An antibody Fv against phosphoenolpyruvate--glycerone phosphotransferase

The surface that this antibody covers on phosphoenolpyruvate--glycerone phosphotransferase, from Bacillota, combines helices and loops. The helices present methionines and small nonpolar side chains among acidic residues, while the loops offer threonines, an asparagine and an arginine. All structures and binding outcomes here are computed predictions, not measurements.

Target sequence: MVSILLVSHSTKIAEGTLELIKQMTQEKVRIEIAAGTTDGRLGTNACLIEEKIKEMWTEDGVLIFVDLGSAVMSAQMALEDLEEGVKNKVFIVDAPFIEGALIAAVEASIGKNIYEVKNAAEEAKNMNKI

Starting Fv: VH: EVQLLESGGRLVQPGGSLTLSCAASGFTPDLSFMSWLRQAPGKGLEWVSGIDGKGNGKYYAASVKGRFTISRDNSKNTLYLQMNSLTADDTAVYYCAKLVLDPETGYLEIYWGQGTLVTVSS VL: DIQMTQSPSTLSASVGDRVNITCRASQSILKHVAWYQQKPGKAPKFLMYKGKPSKTGVPSRFSGSGSGTEFTLTISSLQPDDFATYYCQHLVEAPRTFGQGTKVEIK

Predicted complex (target, then binder):
């Protein structure tokens, strides 16, 4: 089953997003958080992201969702430190943080593969709320 | 081919204000992280501030937080540092830097400008 | 904040010597360290990140090693062009702090 990593500057944002998704997927999908700095400030930490990926990784792969632009850089730096066999099953998804992660969790919970889940989540960037 | 060029450094009095600019040229359009760094005369390098590619995430060293504001204008490929409430401790050469990830190799390349001198003296 | 501590502060060496400059992080930064060379009156020059040299060209005598909290920049056979000040920097989280520098001087 595809797993999800929420990367955010704020632990509160990441935890709230996780709470919403758990309601929708009955906790079937593994979702982890990498948020904040070492001393609890707002920010992202490349080491925390890298460690979470290594801890949670399986052959089904990991999809990463990010809140802000420097979260992308932190996630990219973490990815570049991974072994080739691991790295090719880990993707940073170009999608809105909440909507993308929710769609990904739903698709993962019904057994879609990483490419199907990634493509579904990316569609959220083109959807209007109005 | 690629170049970062800082400008705006000059002599200012304590309590004064100053805006630094850094023009980026020769880069393909990108959303790379950019930073300001400084070096006081005869001293080491100090990280001052950073900004994400879209200009939304802004970060400051404790020594400048609340006094300095980082910004960028991506349509002009230009980075800015607004410095207020300057003190003698802010006297330094200010450098801009751009952190670029190579998508093919995964190498991180870090480009530096040549610096602009800010002197805070009464 | 993560602190970077370099040693030694000053190093006297002769052309042909093997030079080791160390950098210690206050907590694990895995391999996320950058090294810079700076000559008097010049901007710093990026040497390498995670032991991978800059694409702009770095002599093969320069190498970076270490992980966790201890990192080393090695110059295998010092050349006249290598007399400069060297800095390490962590790239893990803001603020991305520097070590205080190591000046390599002619003995």
């Amino acid at each position: 089953m595809v797993s999800i990593l929420l990367v955010s500057h704020s632990t509160k944002i990441a935890e709230g997003t996780l709470e919403l998704i758990k309601q929708m997927t009955q906790e079937k999908v593994r979702i982890e958080i990498a948020a904040g700095t070492t001393d609890g400030r707002l920010g992202t930490n490349a080491c925390l992201i890298e460690e979470k990926i290594k801890e949670m990784w399986t052959e089904d792969g990991v999809l990463i969702f990010v809140d802000l632009g420097s979260a992308v850089m932190s996630a990219q730096m973490a990815l570049e430190d991974l072994e080739e066999g691991v790295k090719n099953k880990v993707f940073i998804v170009d999608a809105p943080f909440i909507e993308g992660a929710l769609i990904a969790a739903v698709e993962a919970s019904i057994g879609k593969n990483i490419y199907e889940v990634k493509n579904a989540a990316e569609e959220a960037k083109n959807m209007n709320k109005i | 081919e690629v170049q970062l060029l800082e400008s705006g450094g000059r002599l200012v009095q304590p309590g004064g204000s100053l805006t630094l600019s850094c023009a980026a040229s020769g880069f393909t359009p990108d959303l790379s992280f950019m930073s300001w760094l400084r070096q006081a005369p005869g001293k080491g390098l100090e990280w001052v501030s950073g900004i994400d590619g879209k200009g939304n995430g802004k970060y400051y060293a404790a020594s400048v937080k609340g006094r300095f504001t980082i910004s960028r204008d991506n349509s002009k490929n230009t980075l800015y540092l607004q410095m207020n409430s300057l003190t003698a401790d802010d006297t330094a050469v200010y450098y801009c830097a751009k952190l670029v990830l190579d998508p093919e190799t995964g190498y991180l390349e870090i480009y530096w400008g040549q610096g602009t001198l800010v002197t805070v003296s009464s | 904040d993560i602190q970077m501590t370099q040693s030694p502060s000053t190093l006297s060496a002769s052309v042909g010597d093997r030079v080791n400059i160390t950098c210690r992080a206050s907590q694990s930064i895995l391999k996320h360290v950058a090294w810079y060379q700076q000559k008097p009156g010049k901007a710093p020059k990026f040497l390498m990140y995670k032991g991978k040299p800059s694409k702009t060209g770095v002599p093969s005598r320069f190498s970076g090693s270490g992980s966790g909290t201890e990192f080393t920049l090695t110059i295998s056979s010092l050349q006249p062009d290598d007399f400069a000040t060297y800095y390490c920097q962590h790239l893990v989280e803001a603020p991305r702090t520097f070590g205080q520098g190591t000046k390599v001087e002619i003995k």

The prefixes H: and L: mark the antibody's heavy and light chains, and unprefixed residues belong to the target. Numbering is sequential along each chain. Each mutant is compared with the parent sequence, the best design so far.

1. Following H:D52N, the complex is predicted to be less stable. In CDR-H2, H:Asp52 rests against Gly69 and Ser70. The asparagine keeps only Ser70, and H:Phe33 loses its own contact with that serine, suggesting a looser fit there. The parent sequence stands.

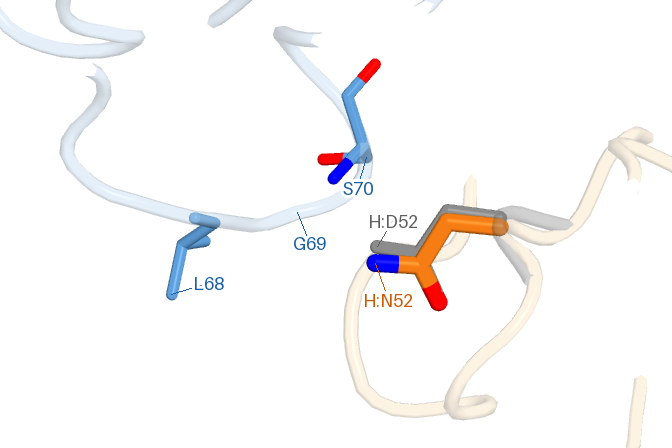
H:D52N beside Gly69 and Ser70, with the old side chain gray, the new one orange and target residues blue. The close-ups each come from a single predicted structure, whose polar contacts are dashed; the text goes by what most predictions agree on, which may be fewer bonds.

2. The pair L:S28T and L:K31P is unfavorable for predicted binding and is dropped. These CDR-L1 positions only graze Cys47 and Asp81, respectively, before and after mutation. The contacts do not explain the loss, although proline may constrain the loop.

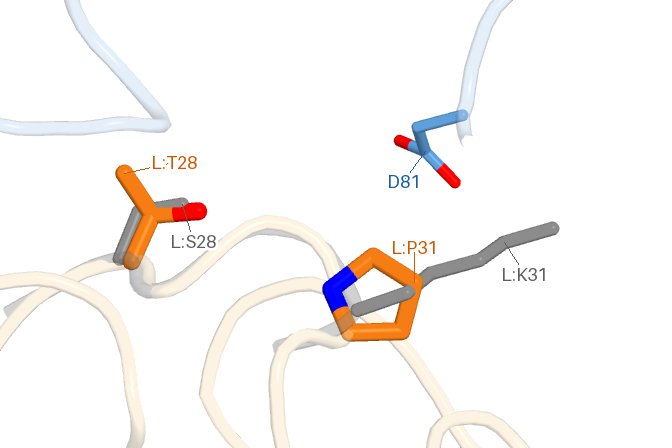
L:K31P and L:S28T, shown with Asp81.

3. It would seem that H:Y59F, H:L101P, H:G106F and L:E93D together leave predicted affinity far lower. The mutant cannot be placed reliably and is discarded. It removes the hydroxyl that bonds to His9 and Ser70, alters CDR-H3 near Gln76 and Glu80, and shortens the glutamate that reaches Thr38, Arg41 and Asn45. Any of these could contribute.

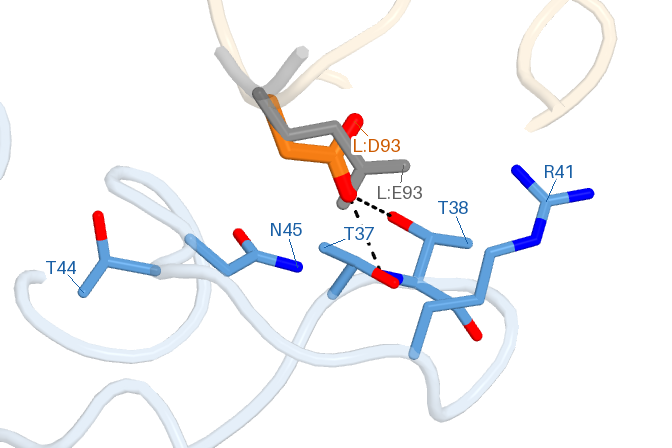
L:E93D beside Thr37, Thr38, Arg41 and Asn45.

4. Following H:F33L, H:G57S, H:P103T and L:K31R, the modelled complex is more stable. H:Ser57 adds a hydrogen bond to Ser70, H:Thr103 meets Gln76, and L:Arg31 turns a glancing contact with Asp81 into a salt bridge. H:Leu101 also gains Met73, Met77 and Glu80, while H:Leu33 gives up most of the phenylalanine's packing. No single mutation can be credited, and all four enter the parent sequence.

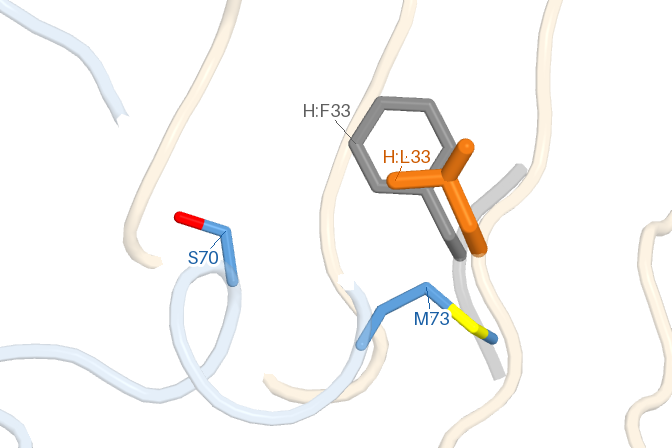
H:F33L beside Ser70 and Met73.

5. L:H32Y is favorable for predicted binding and is carried forward. This CDR-L1 histidine hydrogen-bonds to Glu50 and lies against Met77 and Asp81. Tyrosine preserves those interactions and also reaches Ala46 and Cys47. Its larger ring probably fills the site better while still offering a polar group, although L:Tyr49 loses Met77 and L:Val92 loses Asn45.

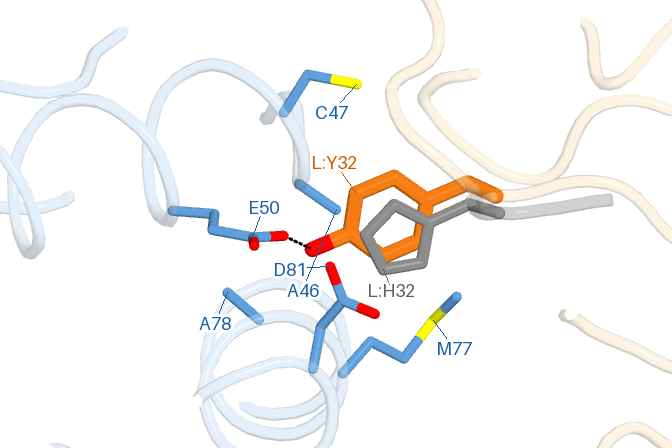
L:H32Y among Ala46, Cys47, Glu50, Met77 and Asp81.

6. It would seem that H:G106W with L:Y32V leaves computed affinity much lower. The CDR-H3 tryptophan spreads over Gln76, Leu79, Glu80 and Lys87, but the valine retains only Cys47, and L:Lys50 trades its bridge to Asp81 for one to Glu50. The new packing may be unable to replace the tyrosine's. Neither mutation is kept.

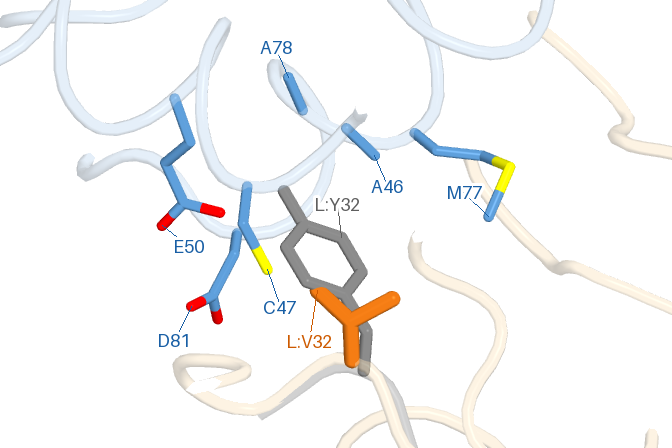
L:Y32V with Cys47, Glu50, Met77 and Asp81.

7. Following H:Y59W and L:S28G, the complex is expected to be less stable. The CDR-H2 tryptophan exchanges hydrogen bonds to His9 and Ser70 for one to the Leu42 backbone, while L:Gly28 remains peripheral. H:Leu99 loses Met73 and L:Tyr32 loses Asp81. The bulkier ring may shift the antibody, or glycine may loosen CDR-L1. The parent sequence is unchanged.

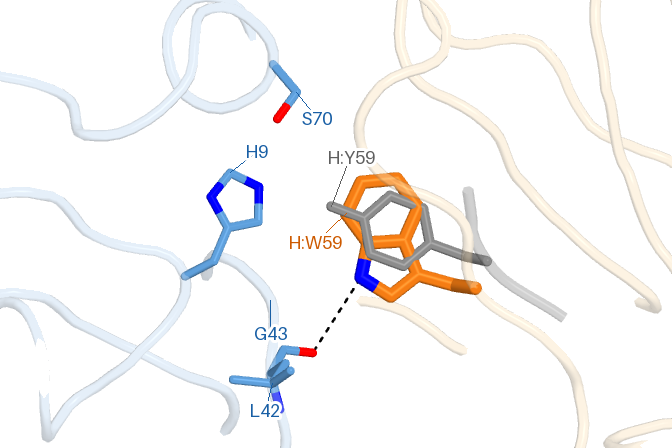
H:Y59W beside His9, Leu42, Gly43 and Ser70.

8. H:L31I with L:Y32V is strongly unfavorable for modelled binding and is set aside. The CDR-H1 isoleucine keeps Val72 and adds Met73, but the valine again gives up Ala46, Glu50, Met77 and Asp81. Two large losses sharing L:Y32V implicate the missing tyrosine, though neither isolates it.

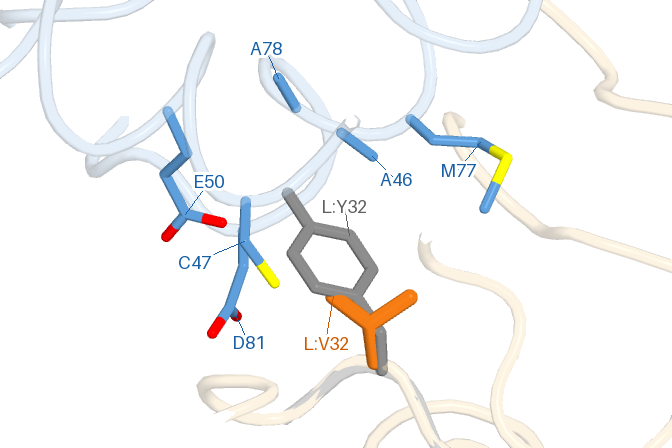
L:Y32V among Ala46, Cys47, Glu50 and Met77.

9. It would seem that H:D52N, H:Y59V, L:Y32E and L:E93R leave predicted affinity far lower. No dependable structure emerges, and the parent sequence stands. In the parent geometry, L:Glu32 would face Glu50 and Asp81, and L:Arg93 would face Arg41, so charge repulsion is a plausible cause.

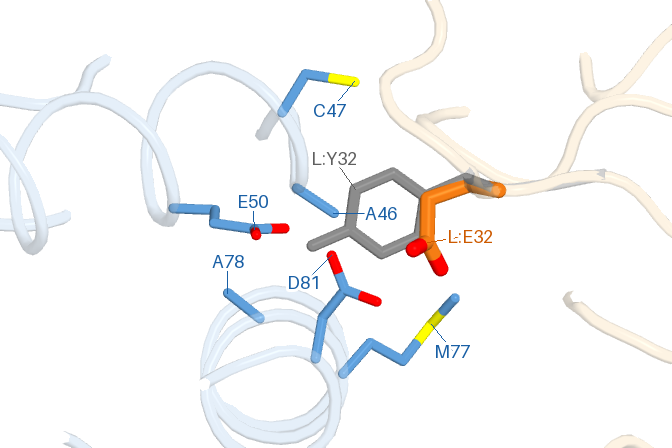
L:Y32E laid onto the parent pose, near Glu50, Met77 and Asp81.

10. Following H:S57T, H:E104V, L:Y32H and L:V92A, the computed complex is less stable. H:Thr57 still bonds to Ser70, and H:Val104 makes no lasting contact. Both smaller light-chain side chains lose Cys47. Reversing the helpful mutation of mutant 5 probably explains part of the decline, and the set is dropped.

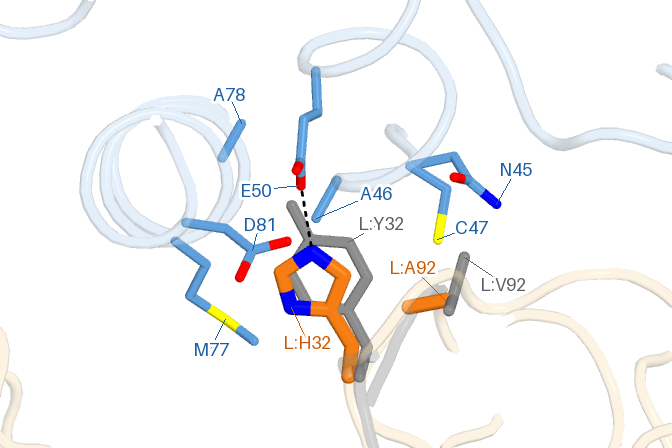
L:Y32H and L:V92A around Ala46, Cys47, Glu50 and Met77.

11. The combination of H:L31R, L:S28D, L:K50D and L:L91E is highly unfavorable for predicted binding and is discarded. Its pose is uncertain, so any explanation is inferred from the parent. Charges replace leucines that cover Val72 and Met77, and an acid replaces the CDR-L2 lysine paired with Asp81.

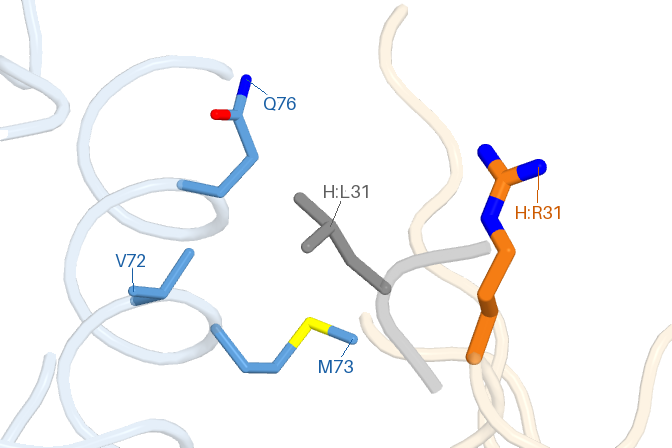
H:L31R laid onto the parent pose, near Val72, Met73 and Gln76.

12. It would seem that H:L101I with L:P95I leaves modelled affinity much lower. H:Ile101 keeps Gln76 and trades Glu80 for Met73 and Met77, while L:Ile95, like the proline, only brushes Arg41. Elsewhere, contacts with Val72, Glu80 and Asp81 are lost. These shifts hardly explain so large a fall, but the proline may support the shape of CDR-L3. Neither mutation is retained.

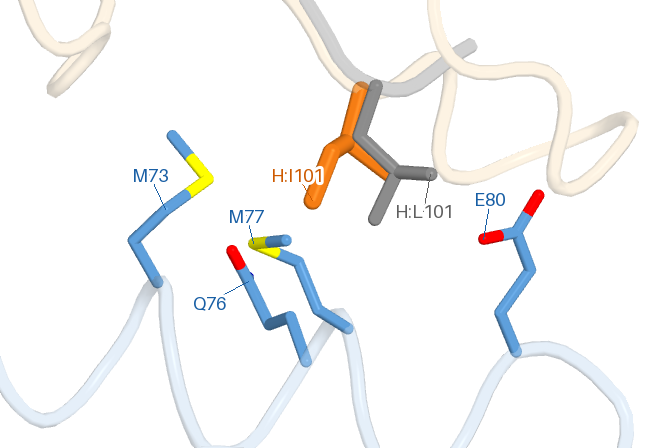
H:L101I beside Met73, Gln76, Met77 and Glu80.

13. Following L:E93L and L:R96S, the complex is predicted to be far less stable. In CDR-L3, leucine still touches Thr37 and Asn45 but cannot reproduce the glutamate's hydrogen bonds to Thr38 and Asn45 or its salt bridge to Arg41. Losing this network is a likely cause, although L:Arg96, which only skims Ser74, could have a structural role. The parent sequence stands.

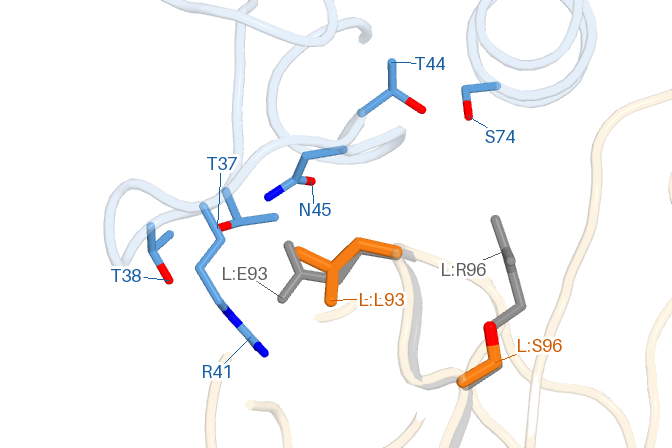
L:E93L and L:R96S with Thr38, Arg41, Asn45 and Ser74.

14. The set H:D52T, H:G106E, L:V92P and L:A94L is unfavorable for computed binding and is dropped. Both light-chain positions keep their backbone hydrogen bonds. H:Thr52 loses Gly69 and the bond to the Ser70 backbone, while H:Glu106 pairs with Lys87 but approaches Glu80 and Glu84. A looser CDR-H2 and repulsion between acids may both contribute.

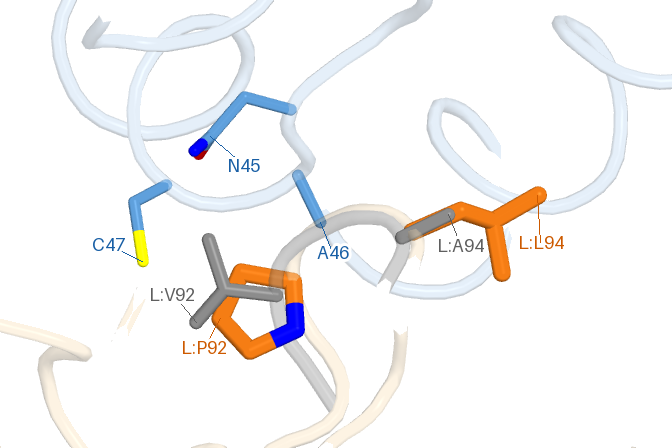
L:V92P and L:A94L, shown with Asn45, Ala46 and Cys47.

15. It would seem that H:D30G with H:S32V leaves predicted affinity higher, and both join the parent sequence. Before and after mutation, the first CDR-H1 position makes no stable contact and the second only grazes Met73. H:Asp52 even loses its bond to the Ser70 backbone. The contacts do not explain the gain, which might reflect loop shape or reduced negative charge.

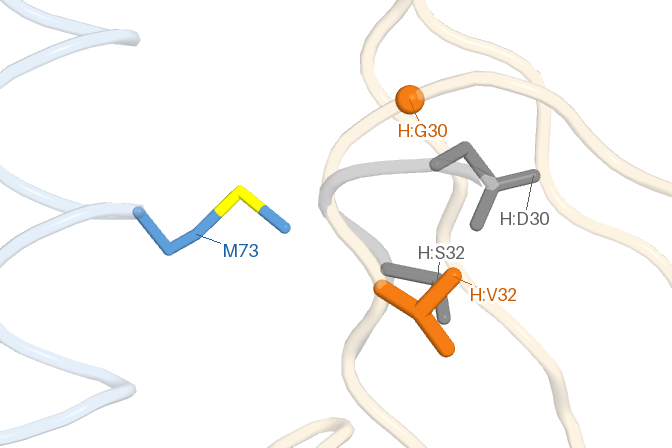
H:S32V and H:D30G, shown with Met73.

16. Following H:Y59I, the modelled complex is about equally stable. The tyrosine's packing and hydrogen bonds with His9 and Ser70 vanish, and isoleucine supplies no steady replacement. Those interactions apparently add little, perhaps because water serves these polar groups equally well. The parent sequence keeps its tyrosine.

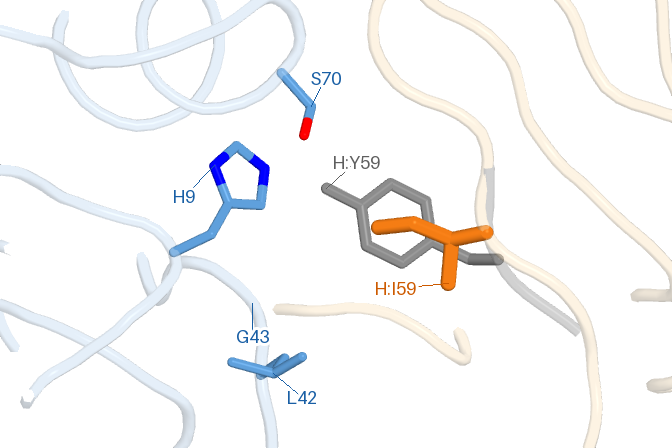
H:Y59I, shown with His9 and Ser70.

The best design is mutant 15, which carries H:D30G, H:S32V, H:F33L, H:G57S, H:P103T, L:K31R and L:H32Y. It is predicted to bind far better than the starting Fv, and its interface is modelled with confidence.

Final Fv: VH: EVQLLESGGRLVQPGGSLTLSCAASGFTPGLVLMSWLRQAPGKGLEWVSGIDGKGNSKYYAASVKGRFTISRDNSKNTLYLQMNSLTADDTAVYYCAKLVLDTETGYLEIYWGQGTLVTVSS VL: DIQMTQSPSTLSASVGDRVNITCRASQSILRYVAWYQQKPGKAPKFLMYKGKPSKTGVPSRFSGSGSGTEFTLTISSLQPDDFATYYCQHLVEAPRTFGQGTKVEIK

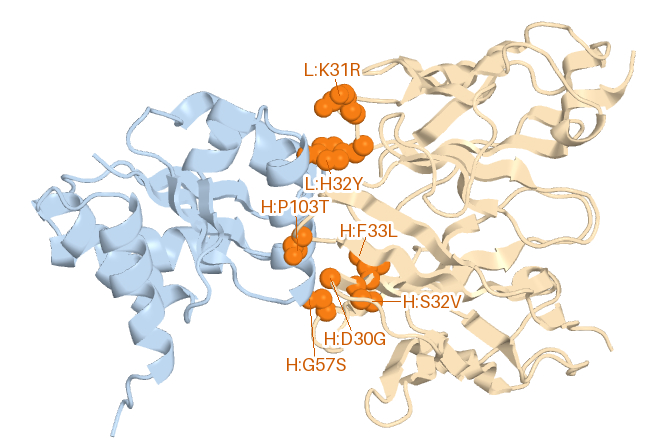
The final complex, with the target pale blue, the antibody pale orange and side chains that differ from the start as orange spheres.

Against this target, the predictions most clearly favor tyrosine at L:32, where one side chain covers Ala46, Cys47 and Met77 and hydrogen-bonds to Glu50. Evidence from combined mutations supports glutamate at L:93 for Thr38, Arg41 and Asn45, and basic residues at L:31 and L:50 for Asp81. On the heavy chain, aspartate is preferred to asparagine at H:52. In the best model, leucines at H:31, H:33, H:99 and H:101 cover the helical surface around Met73, whereas H:59 tolerates isoleucine despite the lost hydrogen bonds.

The predictions disfavor mutants that shrink L:Tyr32, remove the L:Glu93 carboxylate, bring like charges together or put charges on the nonpolar patch. They also suggest caution with prolines in the binding loops, whose addition or removal may matter even where direct contact is slight.